Designing a minibinder against archaeal MoaE

A tryptophan on a beta strand is the most distinctive residue of this site on MoaE, an archaeal molybdenum cofactor biosynthesis protein. The site also includes a tyrosine in a loop, a methionine on a helix and several charged side chains. The structures and binding effects described here, however plausible, are computed predictions rather than measurements.

Target sequence: MIRVTKNDFSVEEELRHLKNPSVGGIVTFVGVVRAESEERLVDSMEIEVYPEMAEKQLQIIRGEAIKKFSVEEILIVHRYGDLMVGDNIVLIAVSARHRDSAFDACRYVIDELKKRVPIWKKEHTPTGACWVEVGRPDEN

Starting binder, 74 residues: SIDAFLAIMNKKEGRELFEAVLKYVMAEENIEEEEKELIKKLRKFGFSEEEIEIIEEEAKEMREWRKERRAKNQ

Co-folded model of the target and the binder:
């Protein structure tokens, strides 16, 4: 389940999509806008995305992770647009029968998302704005 | 097409490849020079001329989409 959207989302509401009798665990990662990035104070963040390409690449990454780790389902919701400090950026949620598979798949999806999904971020600070390059480590 | 672009790009491991494409997509000056640099990097990655053409065409579409989106938001 993949969604690239301007809209905020509820983690609790999204997680209801993953529950069923065969699921033994759900592992989640929630990326949020931090007040500090690389020793700079951050006021806000603008996220740009090419939605169709981002959705297609996320579907590929999801498919790879399901096949590689044999998990039940992977939910990815990624926001774009204008975000404030503390806003949710991304939810990755993995449901699996066993927790080890869920953790491994979640880690894979996070790492591959940062490498391969064309999402670029501009951080607004008191002194100006800076685009964060694709593939740079971000703390989220 | 987006599908063809992704299939080709995913053949090579590396955030360097996506970074090179996005550098061209985000360029605001010297666009012809940035395009030439992208093509040079794609050859260095070992893509065929046919694959490079597909990557370049989609990168140009990304630039146009981004330009139109930013114009609407301004």
């Amino acid at each position: 389940m993949i969604r690239v959207t301007k809209n905020d989302f509820s983690v609790e509401e999204e997680l209801r999509h993953l529950k069923n009798p065969s699921v033994g665990g759900i592992v989640t990662f929630v990326g949020v806008v931090r007040a500090e990035s690389e020793e700079r104070l951050v006021d806000s963040m603008e996220i740009e995305v090419y939605p169709e390409m981002a959705e297609k690449q996320l579907q590929i990454i999801r498919g790879e992770a399901i096949k590689k780790f044999s998990v039940e389902e992977i939910l990815i919701v990624h926001r774009y647009g204008d975000l404030m400090v503390g806003d949710n950026i991304v939810l990755i949620a993995v449901s699996a029968r066993h927790r080890d598979s869920a953790f491994d798949a979640c880690r894979y999806v996070i790492d591959e998302l940062k490498k391969r999904v064309p999402i670029w971020k501009k951080e607004h600070t008191p002194t100006g704005a800076c685009w964060v390059e694709v593939g740079r480590p971000d703390e989220n | 097409s987006i599908d063809a672009f992704l299939a080709i790009m995913n053949k090579k491991e590396g955030r360097e490849l996506f970074e090179a494409v996005l550098k061209y997509v985000m360029a605001e000056e010297n666009i012809e020079e940035e395009e030439k640099e992208l093509i040079k990097k794609l050859r260095k990655f070992g893509f065929s001329e046919e694959e490079i053409e597909i990557i370049e065409e989609e990168a140009k579409e990304m630039r146009e989409w981004r330009k139109e989106r930013r114009a609407k938001n301004q």

In the starting model, binder helix 1 lies along target M53, K56 and Q57. Helix 2 crosses the target's K115 to W120 stretch and reaches its W131 and V134, while helix 4 meets target E48, Y50 and P51. Each mutant is made from, and compared with, the best design so far, called the reference.

1. Predicted affinity for the F5I mutant falls sharply. Binder F5, on helix 1, rests against target M53, and so does the isoleucine, but binder E58 loses its own contact with that methionine. A smaller, branched side chain may support the packing around M53 less well than a flat ring, though the contacts hardly explain so large a drop. The starting design remains the reference.

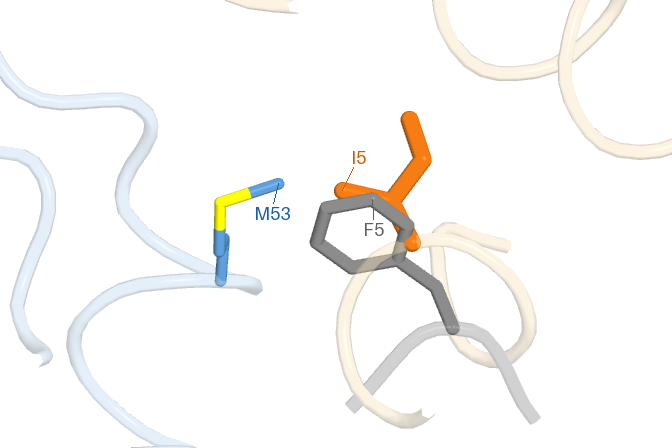
Binder swap F5I beside target M53, with the old side chain gray, the new one orange and the target's residues blue. In every panel, a dashed line is a polar contact in that particular model; only those that persist from model to model count as bonds in the text.

2. Following L6K, E58Q and W65F, the modelled complex is far less stable, and the binder cannot be placed reliably. In the reference, L6 on helix 1 nestles among target M53, K56, Q57 and I60. On helix 4, E58 touches target M53 and W65 covers target V49, Y50 and P51. A lysine pushed in beside target K56 is a plausible culprit, but the three swaps cannot be separated, and none is kept.

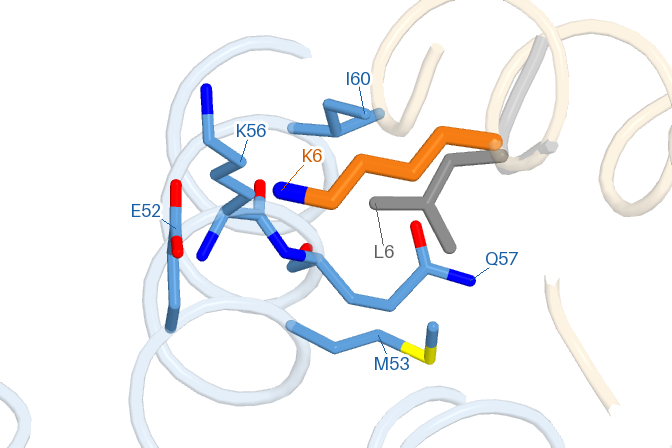
Binder swap L6K, laid onto the earlier design's pose, with target E52, M53, K56, Q57 and I60.

3. What L6M, L22Y and V25N do to predicted binding is reduce it greatly, again leaving the pose uncertain. Besides changing binder L6, this mutant alters two helix 2 residues: L22, which lies against target P118, W120 and V134, and V25, which also meets W120. Asparagine would offer that ring a poorer nonpolar surface, although any of the swaps could be responsible. The reference stands.

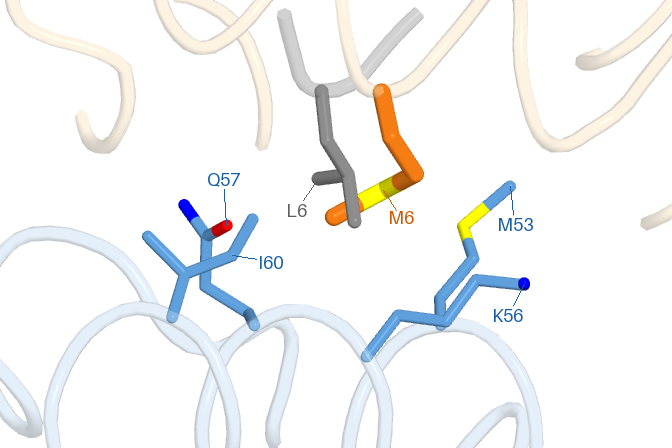
Binder swap L6M among target M53, K56, Q57 and I60.

4. Our model suggests that E13N with R15L enhances recognition of the target. Binder E13, in a loop, only grazes target K115, and N13 has no settled contact. On helix 2, L15 leans on K115 as the arginine did. Leucine may preserve that packing while removing a positive charge near the lysine, but neither swap is tested alone. Elsewhere, binder E58 gains a hydrogen bond to target Y50 and binder R69 no longer sits near the like charge of target K6, while binder I2 and M62 lose touch with target K56 and W120, respectively. This mutant becomes the reference.

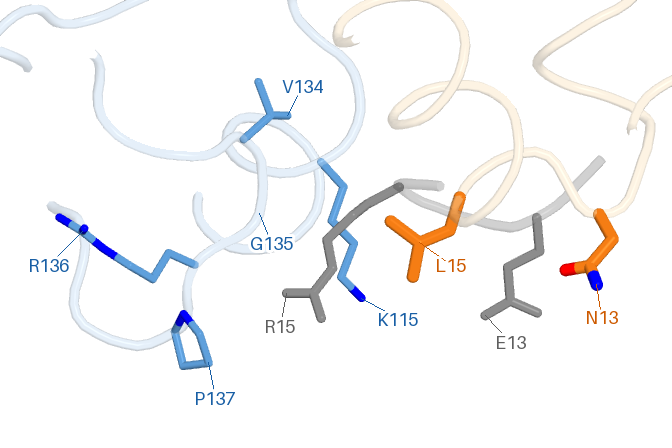
Binder swaps R15L and E13N with target K115, V134, G135, R136 and P137.

5. With D3S in place, the binder is predicted to fall far short of the reference. D3, on helix 1, forms a salt bridge with target K56, which the neutral serine scarcely reaches. The hydrogen bond from binder E58 to target Y50 also goes. Since this is a single swap, it suggests that the charge pair matters, and D3 stays.

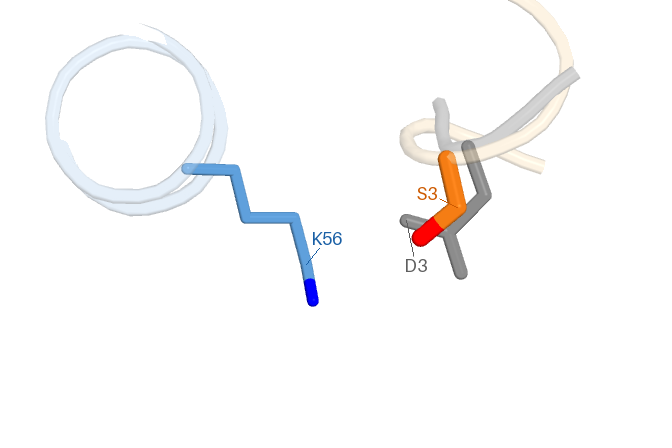
Binder swap D3S beside target K56.

6. Predicted affinity for the W65N mutant goes down. The broad ring of W65 on helix 4 spans target V49, Y50 and P51, whereas asparagine reaches only Y50. New contacts elsewhere, including a hydrogen bond from binder R69 to the backbone of target V49, apparently do not repay the lost cover. The swap is dropped.

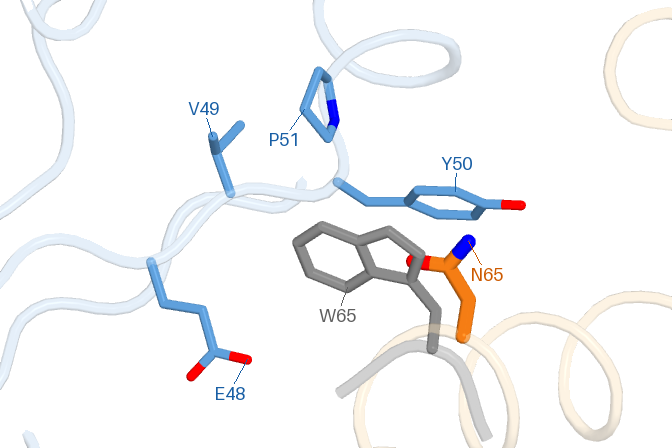
Binder swap W65N with target E48, V49, Y50 and P51.

7. After I2V, F18Q and R66Y, the complex is computed to be much less stable. On helix 1, V2 still meets target E52 and M53. On helix 2, Q18 trades the phenylalanine's contact with target R116 for a hydrogen bond to the K115 backbone and packing against P118 and V134. Binder L22 loses those last two partners, and binder V25 leaves target W120. On helix 4, Y66 touches target E48 but lacks the arginine's salt bridge and its W120 contact. Both the rearranged helix 2 and the lost charge may contribute, and nothing carries forward.

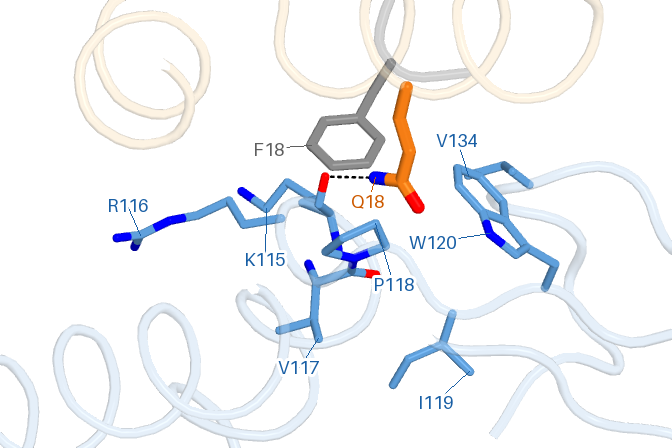
Binder swap F18Q, with the old binder laid onto the new pose, beside target K115 through W120 and V134.

8. The effect of V25W with W65I is a large loss of predicted binding. On helix 2, the bulky W25 meets target Y50 and P118 instead of W120. On helix 4, I65 retains only target Y50, just as asparagine did, and binder E58 loses its hydrogen bond to that tyrosine. Being nonpolar may not be enough at position 65, though the extra bulk at 25 could matter as much. Both swaps are discarded.

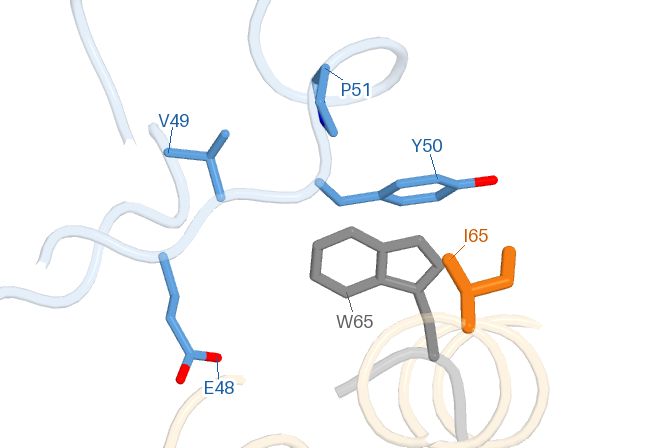
Binder swap W65I with target E48, V49, Y50 and P51.

9. Our model suggests that D3P, E19R and L22F together severely hinder recognition. There is no trustworthy pose from which to read new contacts. Proline removes the helix 1 charge that pairs with target K56, already a costly loss with serine. The helix 2 swaps alter E19, which touches target V134, and L22, which touches P118 and V134. Their share is unknown, and the reference is unchanged.

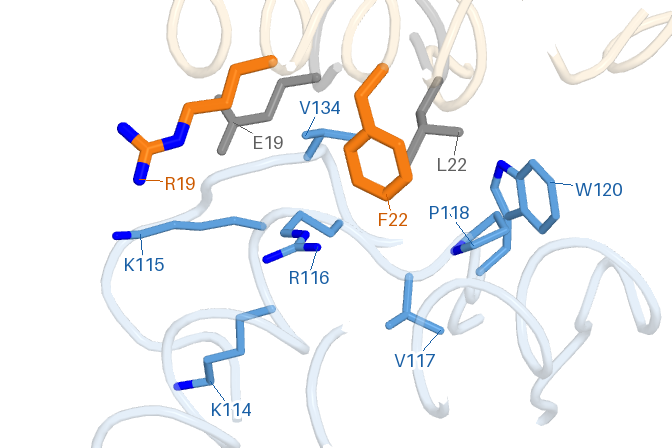
Binder swaps L22F and E19R with target K114 through P118, W120 and V134.

10. Carrying L15Q and R66H, the binder is expected to underperform the reference. On helix 2, Q15 only brushes target K115 and G135, where leucine sat against K115. On helix 4, H66 hydrogen bonds to target E48 but gives up the salt bridge and the contact with W120. Each swap seems to substitute a weaker interaction, and neither is kept.

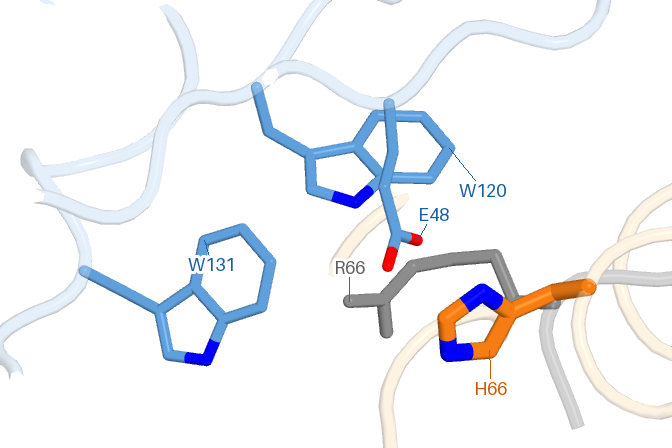
Binder swap R66H with target E48, W120 and W131.

11. Predicted affinity for the L6W mutant drops steeply, and the model finds no convincing way to seat the binder. The helix 1 leucine fits between target M53, K56, Q57 and I60, a space probably too small for an indole. Together with the less direct evidence from lysine and methionine, this suggests a need for leucine's particular shape. L6 stays.

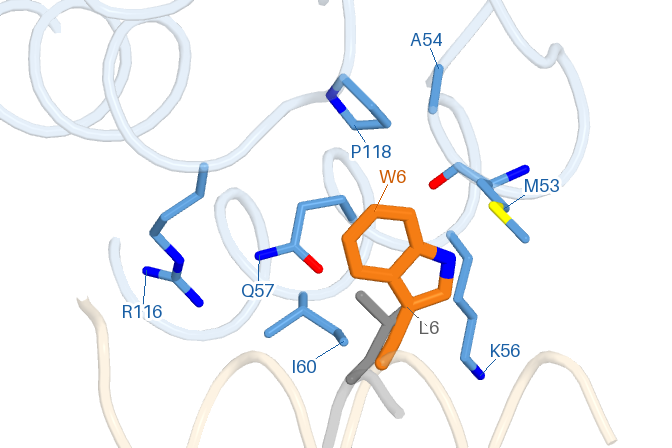
Binder swap L6W with target M53, A54, K56, Q57, I60, R116 and P118.

12. Following E28D and R70Q, the modelled complex is less stable. Binder E28, in a loop, just skims target W131, and the shorter aspartate makes no lasting contact. R70, on helix 4, forms a salt bridge with target E48 and lies against W131, while glutamine hardly reaches E48. Those losses may outweigh any relief from removing a positive charge near target K122, although R70Q is not isolated here. The reference holds.

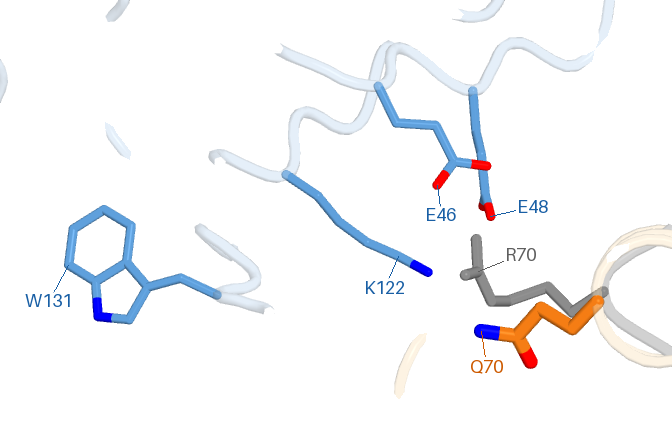
Binder swap R70Q with target E46, E48, K122 and W131.

13. What F18W, E58P and R70I do to computed binding is weaken it drastically. On helix 2, W18 keeps target R116 and adds P118. On helix 4, P58 cannot hydrogen bond to target Y50 and nearly loses M53, while I70 forfeits the salt bridge to target E48. Proline may also distort the helix, so there are several possible causes. All three swaps are dropped.

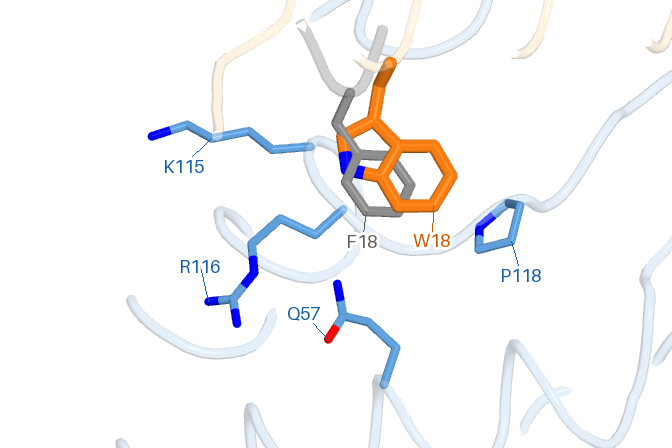
Binder swap F18W with target Q57, K115, R116 and P118.

14. Our model suggests that L22R improves recognition of the target. The helix 2 leucine lay against target P118 and V134. Arginine gives up P118, keeps V134 and adds a hydrogen bond to the backbone of target V117. Its long stem probably does part of leucine's job while its tip reaches a carbonyl. Nearby, binder N13 now hydrogen bonds to target E112 and, through its own backbone, to target K115, which binder F18 also comes to touch. This mutant is the new reference.

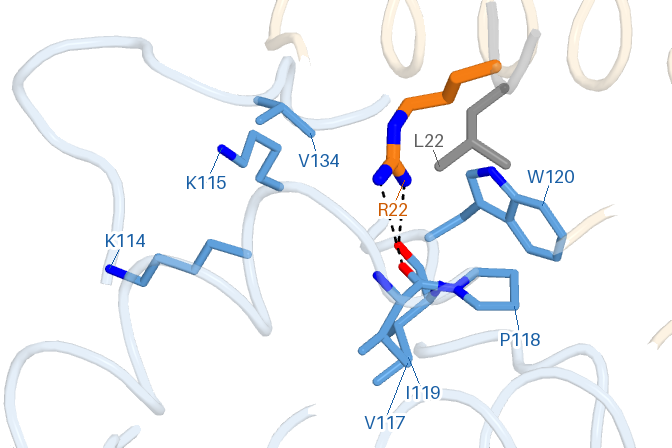
Binder swap L22R with target K114, K115, V117 through W120 and V134.

15. With F18Y in place, the binder is predicted to bind less well than the reference. Either ring on helix 2 rests against target K115 and R116, so the contacts do not explain the difference. The added hydroxyl may be partly buried without a partner, but that is conjecture. F18 is retained.

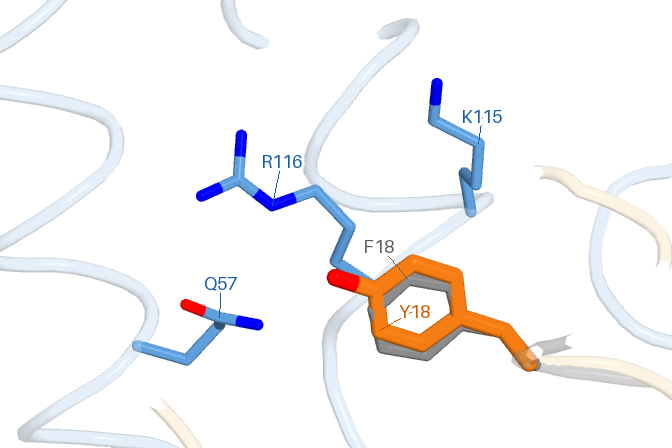
Binder swap F18Y with target Q57, K115 and R116.

16. Predicted affinity for the M26R, I31V and W65Y mutant goes up. On helix 2, R26 preserves methionine's packing against target W120 and W131 and adds a salt bridge to target E133, a setting well suited to a long, positive side chain. Position 31, on helix 3, has no persistent target contact before or after. On helix 4, Y65 loses target V49 but still covers Y50 and P51, unlike asparagine or isoleucine. The new salt bridge is an attractive explanation, though no swap can be credited alone. All three pass into the reference.

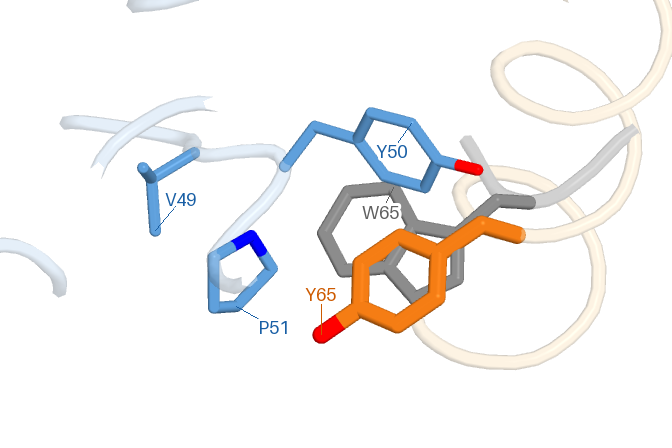
Binder swap W65Y with target V49, Y50 and P51.

17. Following D3E, the modelled complex is about equally stable. Glutamate on helix 1 maintains the salt bridge with target K56 and also lies along that side chain. Set beside the serine result, this suggests that the negative charge matters more than the length. The reference keeps D3.

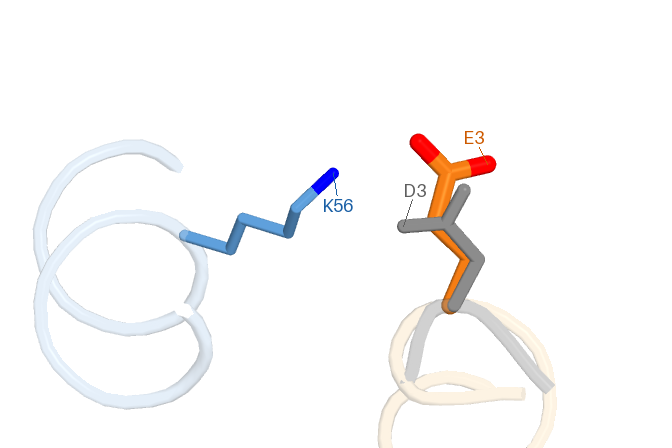
Binder swap D3E beside target K56.

The best design overall is mutant 16, which carries E13N, R15L, L22R, M26R, I31V and W65Y. It is predicted to bind far better than the starting design, and its interface is modelled with confidence.

Final binder: SIDAFLAIMNKKNGLELFEAVRKYVRAEENVEEEEKELIKKLRKFGFSEEEIEIIEEEAKEMREYRKERRAKNQ

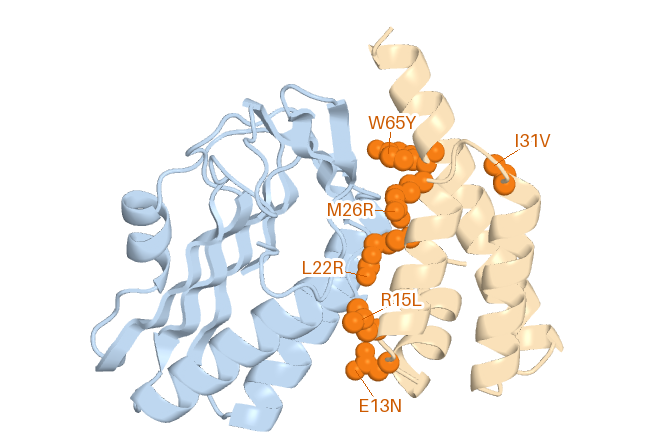
The whole final complex, with the target pale blue, the binder pale orange and the side chains that differ from the start as orange spheres.

On binder helix 1, the predictions favor an acid at position 3 for target K56, phenylalanine at 5 against target M53, and leucine at 6 between target M53 and I60. Single swaps support each choice. Binder N10 hydrogen bonds to target Q57 and R116, but its importance is untested.

On helix 2, they favor phenylalanine at 18 against target K115 and R116, and arginine at 22, which in the final model bonds to the backbone of target K115 and V117 and rests on W120. Leucine at 15, valine at 25, arginine at 26 reaching target E133, and asparagine at 13 in the preceding loop also belong to the favored design, though their evidence comes from combined swaps.

On helix 4, the predictions favor tryptophan or tyrosine at 65 over target Y50 and P51. With less certainty, they support glutamate at 58 for target Y50 and arginines at 66 and 70 for target E48. The changes they most clearly discourage are removing the acid at binder position 3, replacing the ring at 5 or 65 with a smaller nonaromatic side chain, crowding position 6, and adding a hydroxyl to the ring at 18.